# Nanobody edits against a PDDEXK-like domain protein

The target was putative exodeoxyribonuclease 8 PDDEXK-like domain-containing protein.

Target sequence: MSATWFKKFLACEAEALAELQGKWEPVMNSTALVVGNWLHSYFESEKAHAKFVDEHPEAISSQGPSKGHLKKDFKIAESMIEALSDDHDFNLLYQGDKEVIVTGEIGGYPWKGKIDCLNLKQGYFVDLKTTADIYKAYWNPETREKEPFVYAYNYPLQMAVYQELIKQQFGVDCKPYIVAVSKQDPPDKQAIDLPEYRLTNAMNQVLESQQHIQDAIKGEADPIQCGHCAYCRSTKKLESVVSADDLLID

Starting nanobody, numbered sequentially: QVQLVESGGGSVQPGGSLRLSCVVSGYTPNVVSVGWFRQVPGKGLEWVSGINTADSSAYYADSVKGRFTISQDNAKNTVYLQMNSLKPEDTAMYYCAALSIDPDTGPISTYWGKGTQVTVSS

Every structure and outcome here reflects a computed view of the interface, not a laboratory measurement.

Variant 1. S33V/T53S had far lower predicted affinity than the starting nanobody, which served as the template until a variant bettered it. S33 in CDR1 had hydrogen-bonded to the backbone of target L92, and T53 in CDR2 to target Q122. The variant could not be placed reliably on the target. Valine lacks the hydroxyl needed for the first bond, but either edit could have been responsible.

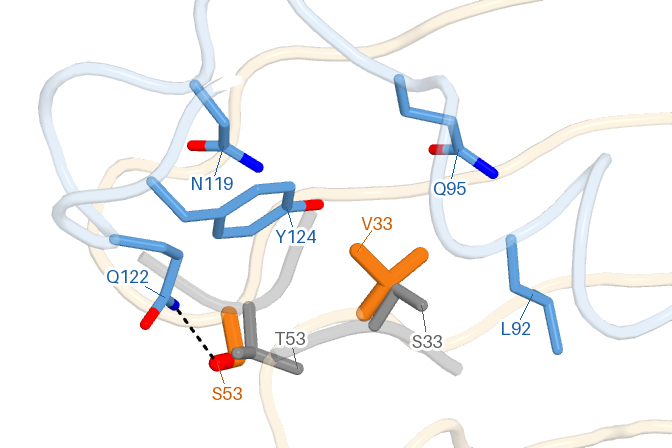
S33V/T53S near target L92, Q95 and Q122, with old side chains gray, new ones orange and target residues blue. The close-ups each come from a single predicted structure, whose polar contacts are dashed; the text goes by what most predictions agree on, which may be fewer bonds.

Variant 2. With V32H/I51Y, the binder was predicted to grip far more loosely than the template. V32 in CDR1 had rested against target Q122 and Y124, its backbone bonding to Q122, while I51 in CDR2 only grazed target Q95. No dependable binding mode emerged, perhaps because one or both rings were too bulky.

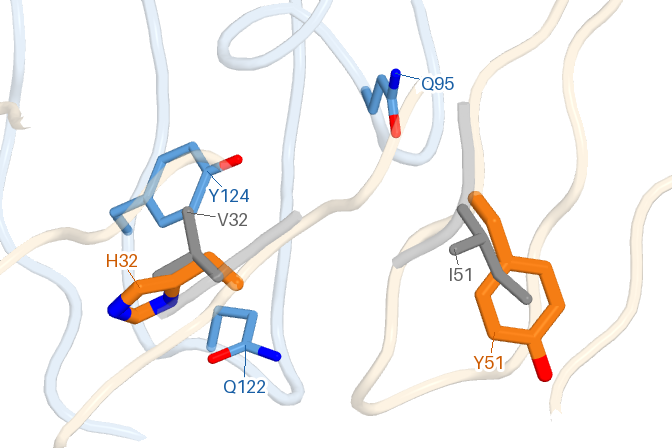
V32H/I51Y with target Q95, Q122 and Y124.

Variant 3. V32I/I101V was a far weaker predicted hit than the template. V32 and CDR3 residue I101 had both leaned on target Y124, with I101 also reaching target Y177. Although both edits kept hydrophobic side chains, the binder's placement became uncertain, suggesting that size mattered beside these tyrosines.

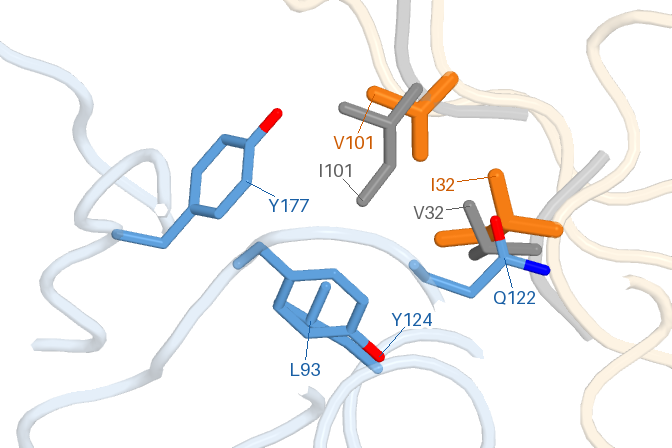
V32I/I101V with target L93, Q122, Y124 and Y177.

Variant 4. S57A gave a predicted affinity similar to the template's and was not adopted. Neither serine nor alanine at this CDR2 position made lasting contact with the target, so the hydroxyl appeared dispensable.

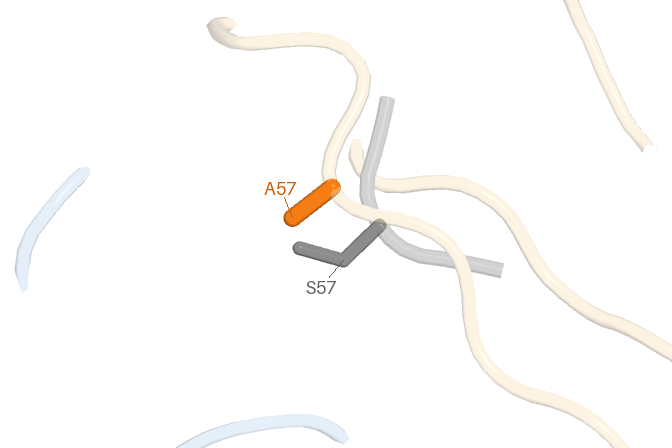
S57A, with no target residue close enough to draw.

Variant 5. Once V32N/T110H was made, the modelled grip was far looser than the template's. The edits put a polar amide where V32 had met target Q122 and Y124, and a ring where T110 in CDR3 had hydrogen-bonded to target D89. Either could have upset the fit, and the complex was too uncertain to show new contacts.

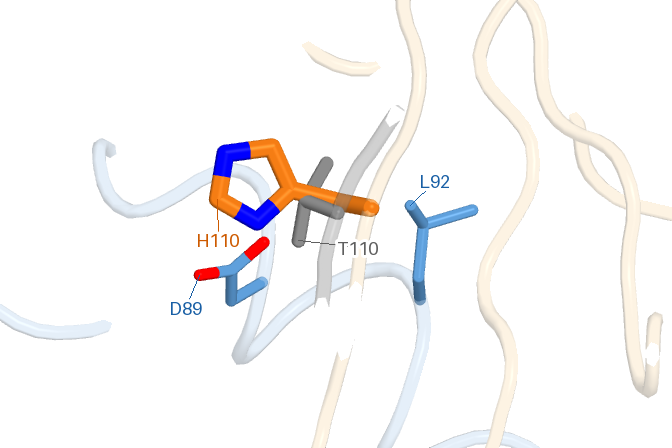
T110H with target D89 and L92.

Variant 6. The binder with A97Y/P103V, both in CDR3, was a much weaker predicted hit than the template. A97 had just brushed target L92, and P103 had no regular partner on the target. No reliable complex was found. Tyrosine may have crowded L92, or losing proline may have altered the loop.

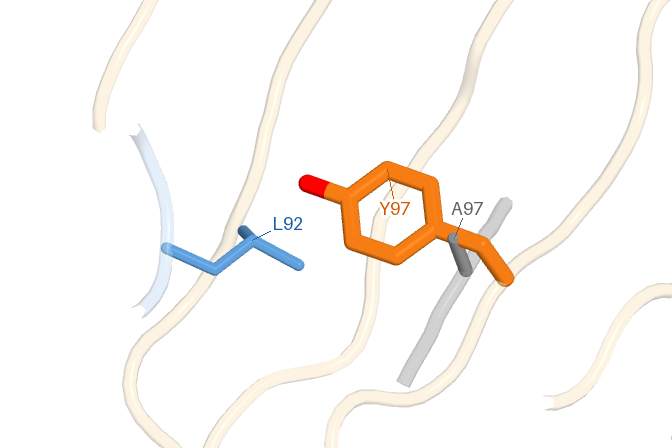
A97Y with target L92.

Variant 7. N52D raised predicted affinity over the template and was carried forward. Aspartate kept this CDR2 position's hydrogen bonds to target N119 and Q122, while binder S33 gained packing against target L92 and a hydrogen bond to target Q95. A carboxylate may have accepted bonds from the two target amides better, seating CDR1 more closely.

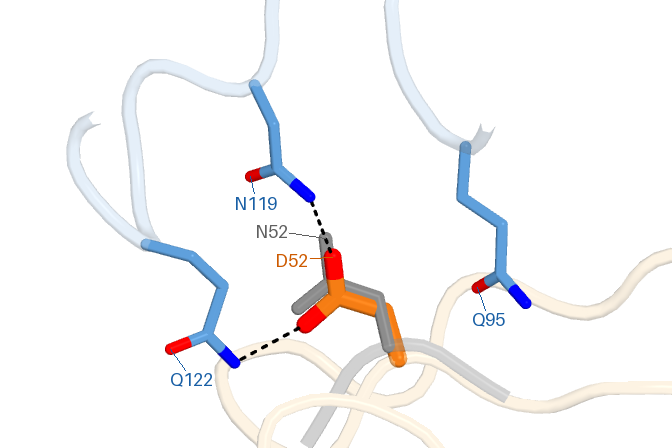
N52D with target Q95, N119 and Q122.

Variant 8. With G35L/L99V, the binder was expected to hold far more loosely than the new template. L99 in CDR3 had lain against target L92 and L93, and G35 in CDR1 had only skimmed L92. The variant had no convincing placement. Shortening one side chain or adding bulk at the other could each have spoiled the fit around this hydrophobic stretch of helix.

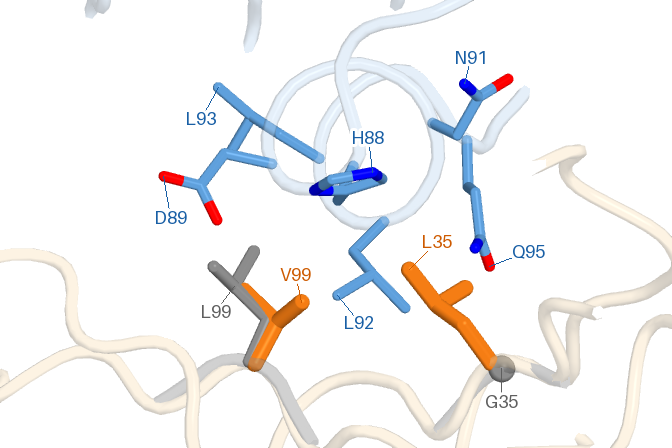
G35L/L99V overlaid on the template's pose, with target H88, N91, L92 and L93.

Variant 9. T53N was a far weaker predicted hit than the template. T53 had hydrogen-bonded to target Q122, and with asparagine the binder could not be positioned with confidence. Since asparagine can also form hydrogen bonds, threonine's shape or the position of its hydroxyl probably mattered more than polarity alone.

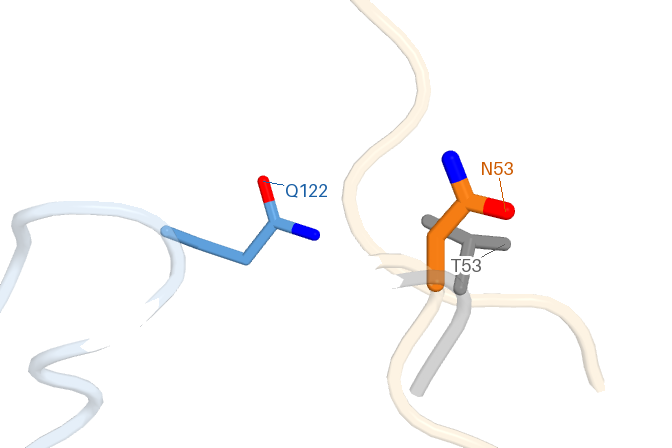
T53N with target Q122.

Variant 10. D52S left predicted affinity far below the template's. D52 had bridged target N119 and Q122, and the variant yielded no trustworthy complex. Serine was probably too short to engage both, as asparagine and aspartate had done.

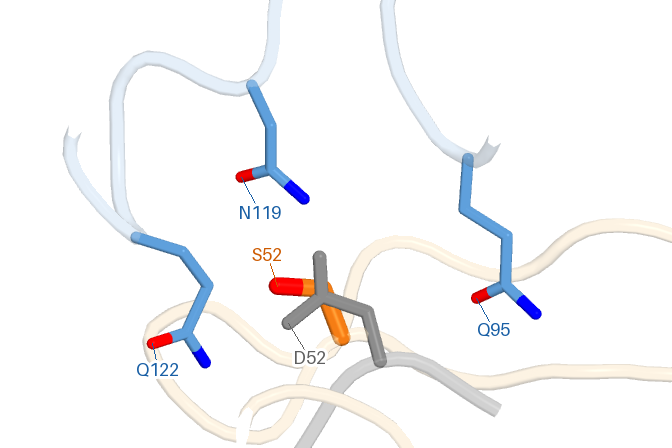
D52S with target Q95, N119 and Q122.

Variant 11. Once S57A/D104T was made, the binder was predicted to grip more tightly than the template, and both edits were kept. Neither position 57 in CDR2 nor 104 in CDR3 touched the target consistently before or after, so their contacts did not explain the gain. S57A alone had been neutral on the starting template, which pointed to D104T or the combination.

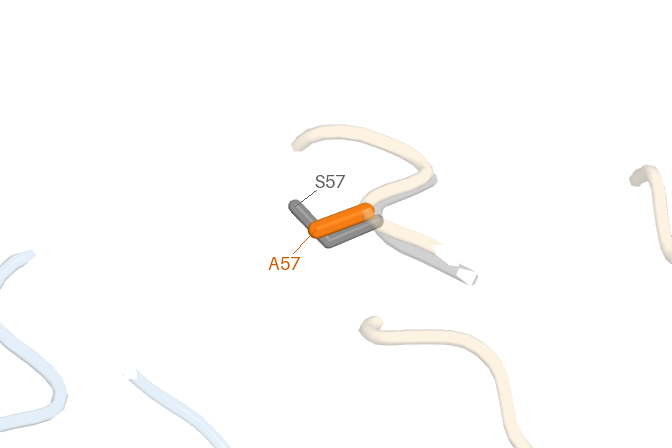
S57A, with no target residue within drawing range.

Variant 12. The binder with D55E/G106R was a far weaker predicted hit than the updated template. D55 in CDR2 had sat against target K121, and the backbone of G106 in CDR3 had hydrogen-bonded to target Y177. The new binding mode was unresolved. Arginine may have disfavored a loop shape that glycine allowed, though the longer glutamate could also have been at fault.

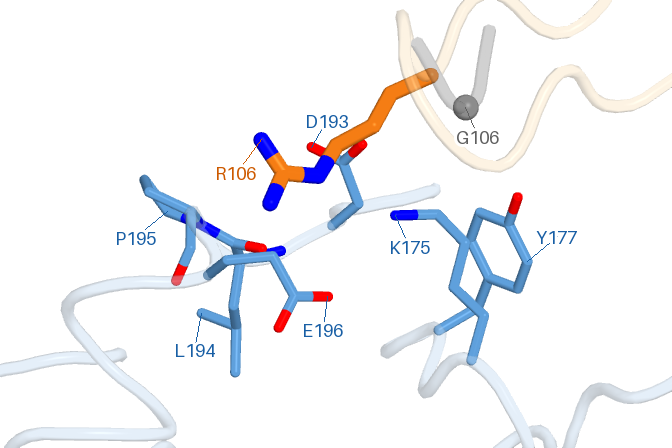
G106R overlaid on the template's pose, with target K175, Y177 and D193.

Variant 13. A54Q/L99V had much lower computed affinity than the template. The small A54 in CDR2 had fitted against target K121 and Q122, and L99 had covered target L92 and L93. No reliable structure resulted. This second setback involving L99V cast suspicion on the shorter side chain, but that edit was never tested alone.

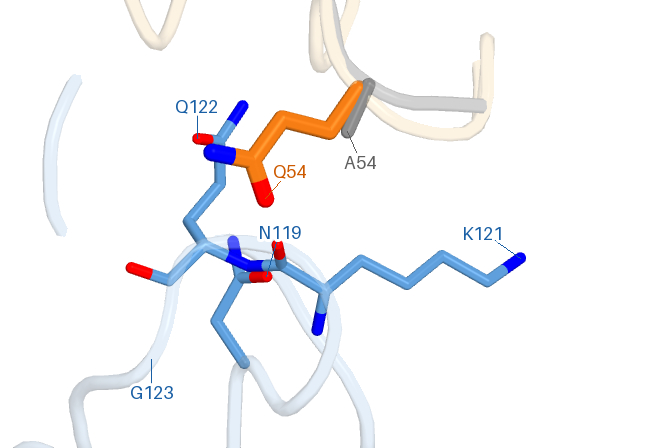
A54Q overlaid on the template's pose, with target N119, K121, Q122 and G123.

Variant 14. With V32I alone, the predicted grip was looser than the template's. Isoleucine kept the backbone bond and packing with target Q122 and added contact with target Y124. In CDR3, however, I101 parted from target Y124, I108 from target L93, and G106 lost its bond to target Y177. The extra carbon seemed to win a local contact by displacing the neighboring loop.

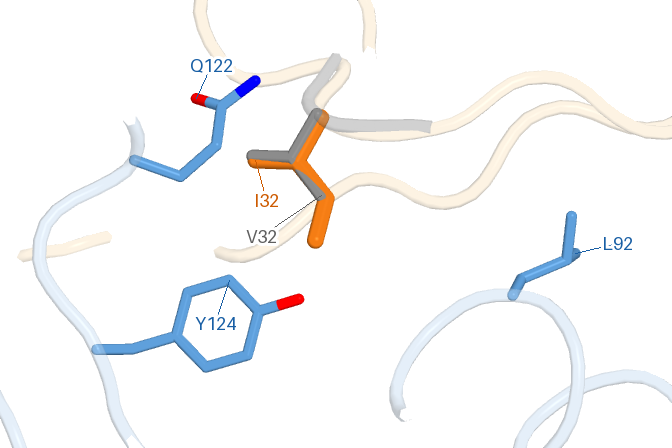
V32I with target L92, Q122 and Y124.

Variant 15. N30G/P107G was a stronger predicted hit than the template and replaced it. Neither position 30 in CDR1 nor 107 in CDR3 held a persistent target contact in either form, leaving the gain unexplained. Glycine may have let one or both loops settle more comfortably, but the edits were not tested separately.

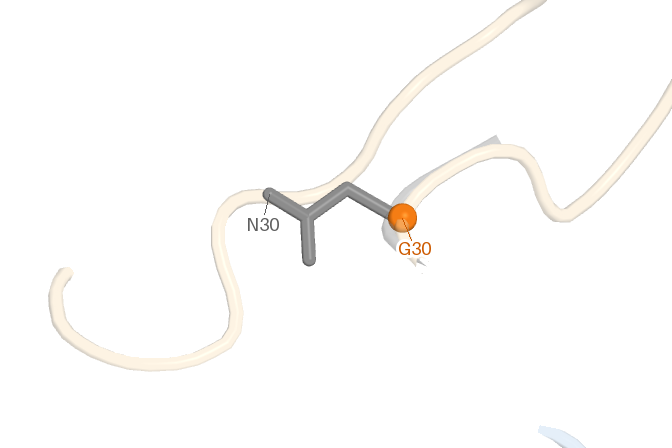
N30G, with no target residue near enough to show.

Variant 16. V31T had far lower predicted affinity than that template. Both side chains at this CDR1 position only grazed target Q122. Elsewhere, binder V32 gained contact with target Y124 but lost its backbone bond to Q122, and binder S33 and G106 lost their bonds to target Q95 and Y177, respectively. The nonpolar valine may have supported the loop arrangement behind those bonds.

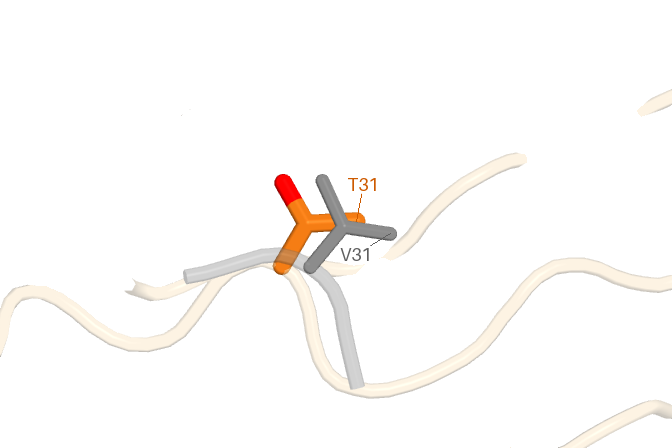
V31T, with no target residue close enough to draw.

Variant 17. Once T53G was made, the modelled hold was far looser than the template's. The hydrogen bond to target Q122 gave way to a glancing contact. Binder S33 also lost its bond to target Q95, L99 its packing with target L93, and I101 its packing with target Y124, while framework D62 came against the like-charged target E46. Removing the threonine side chain apparently shifted the wider interface.

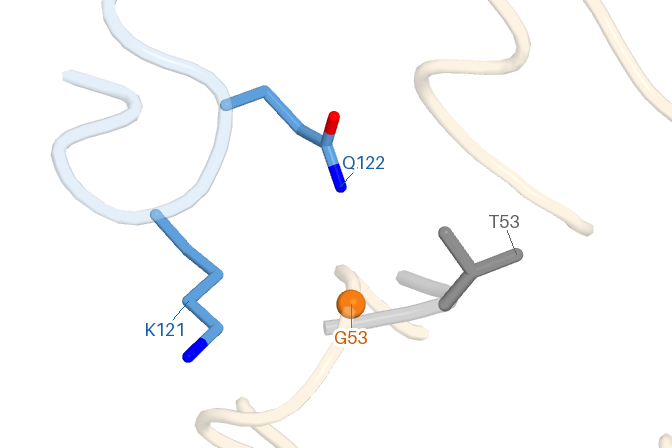
T53G with target K121 and Q122.

The best design was variant 15, carrying N30G/N52D/S57A/D104T/P107G. It was predicted to bind far better than the starting nanobody, with moderate confidence in the modelled interface.

Final sequence: QVQLVESGGGSVQPGGSLRLSCVVSGYTPGVVSVGWFRQVPGKGLEWVSGIDTADSAAYYADSVKGRFTISQDNAKNTVYLQMNSLKPEDTAMYYCAALSIDPTTGGISTYWGKGTQVTVSS

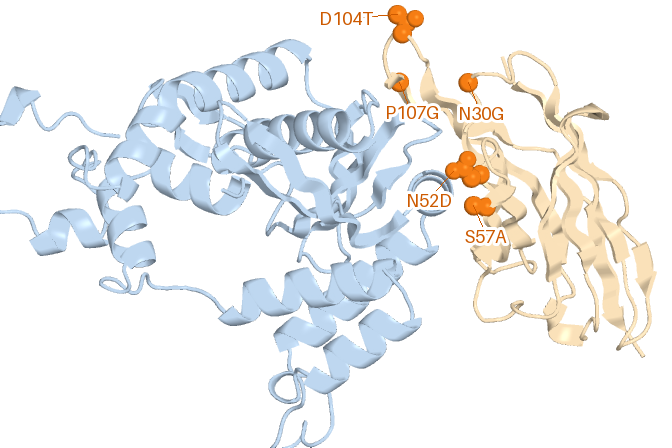
The whole final complex, with the target pale blue, the binder pale orange and side chains that differ from the start as orange spheres.

At the target's N119, K121 and Q122, the predictions favored closely fitted, mostly polar partners. Aspartate at binder position 52 did better than asparagine and far better than serine, and threonine at 53 did far better than asparagine or glycine. Binder A54, D55 and the V32 backbone completed this patch.

Around target L92, L93, Y124 and Y177, the favored design kept aliphatic side chains at binder positions 99, 101 and 108, and glycine at 106. Framework aromatics F37, W47 and W112 covered target H88, N91 and L92, and CDR2 residue Y59 met target Q95 and G96, though none of these four was varied. The small polar S33 and T110 bonded to the target's L92 backbone and Q95, and to its D89, respectively.

The predictions argued against enlarging binder V32 or making V31 polar. Less certainly, since the evidence came from paired edits, they also disfavored shortening L99 or I101 and adding bulk at binder positions 35, 51, 54, 97 or 106. They favored preserving the existing contacts, with gains coming from a same-sized change at 52 and from certain edits at loop positions that lay off the target.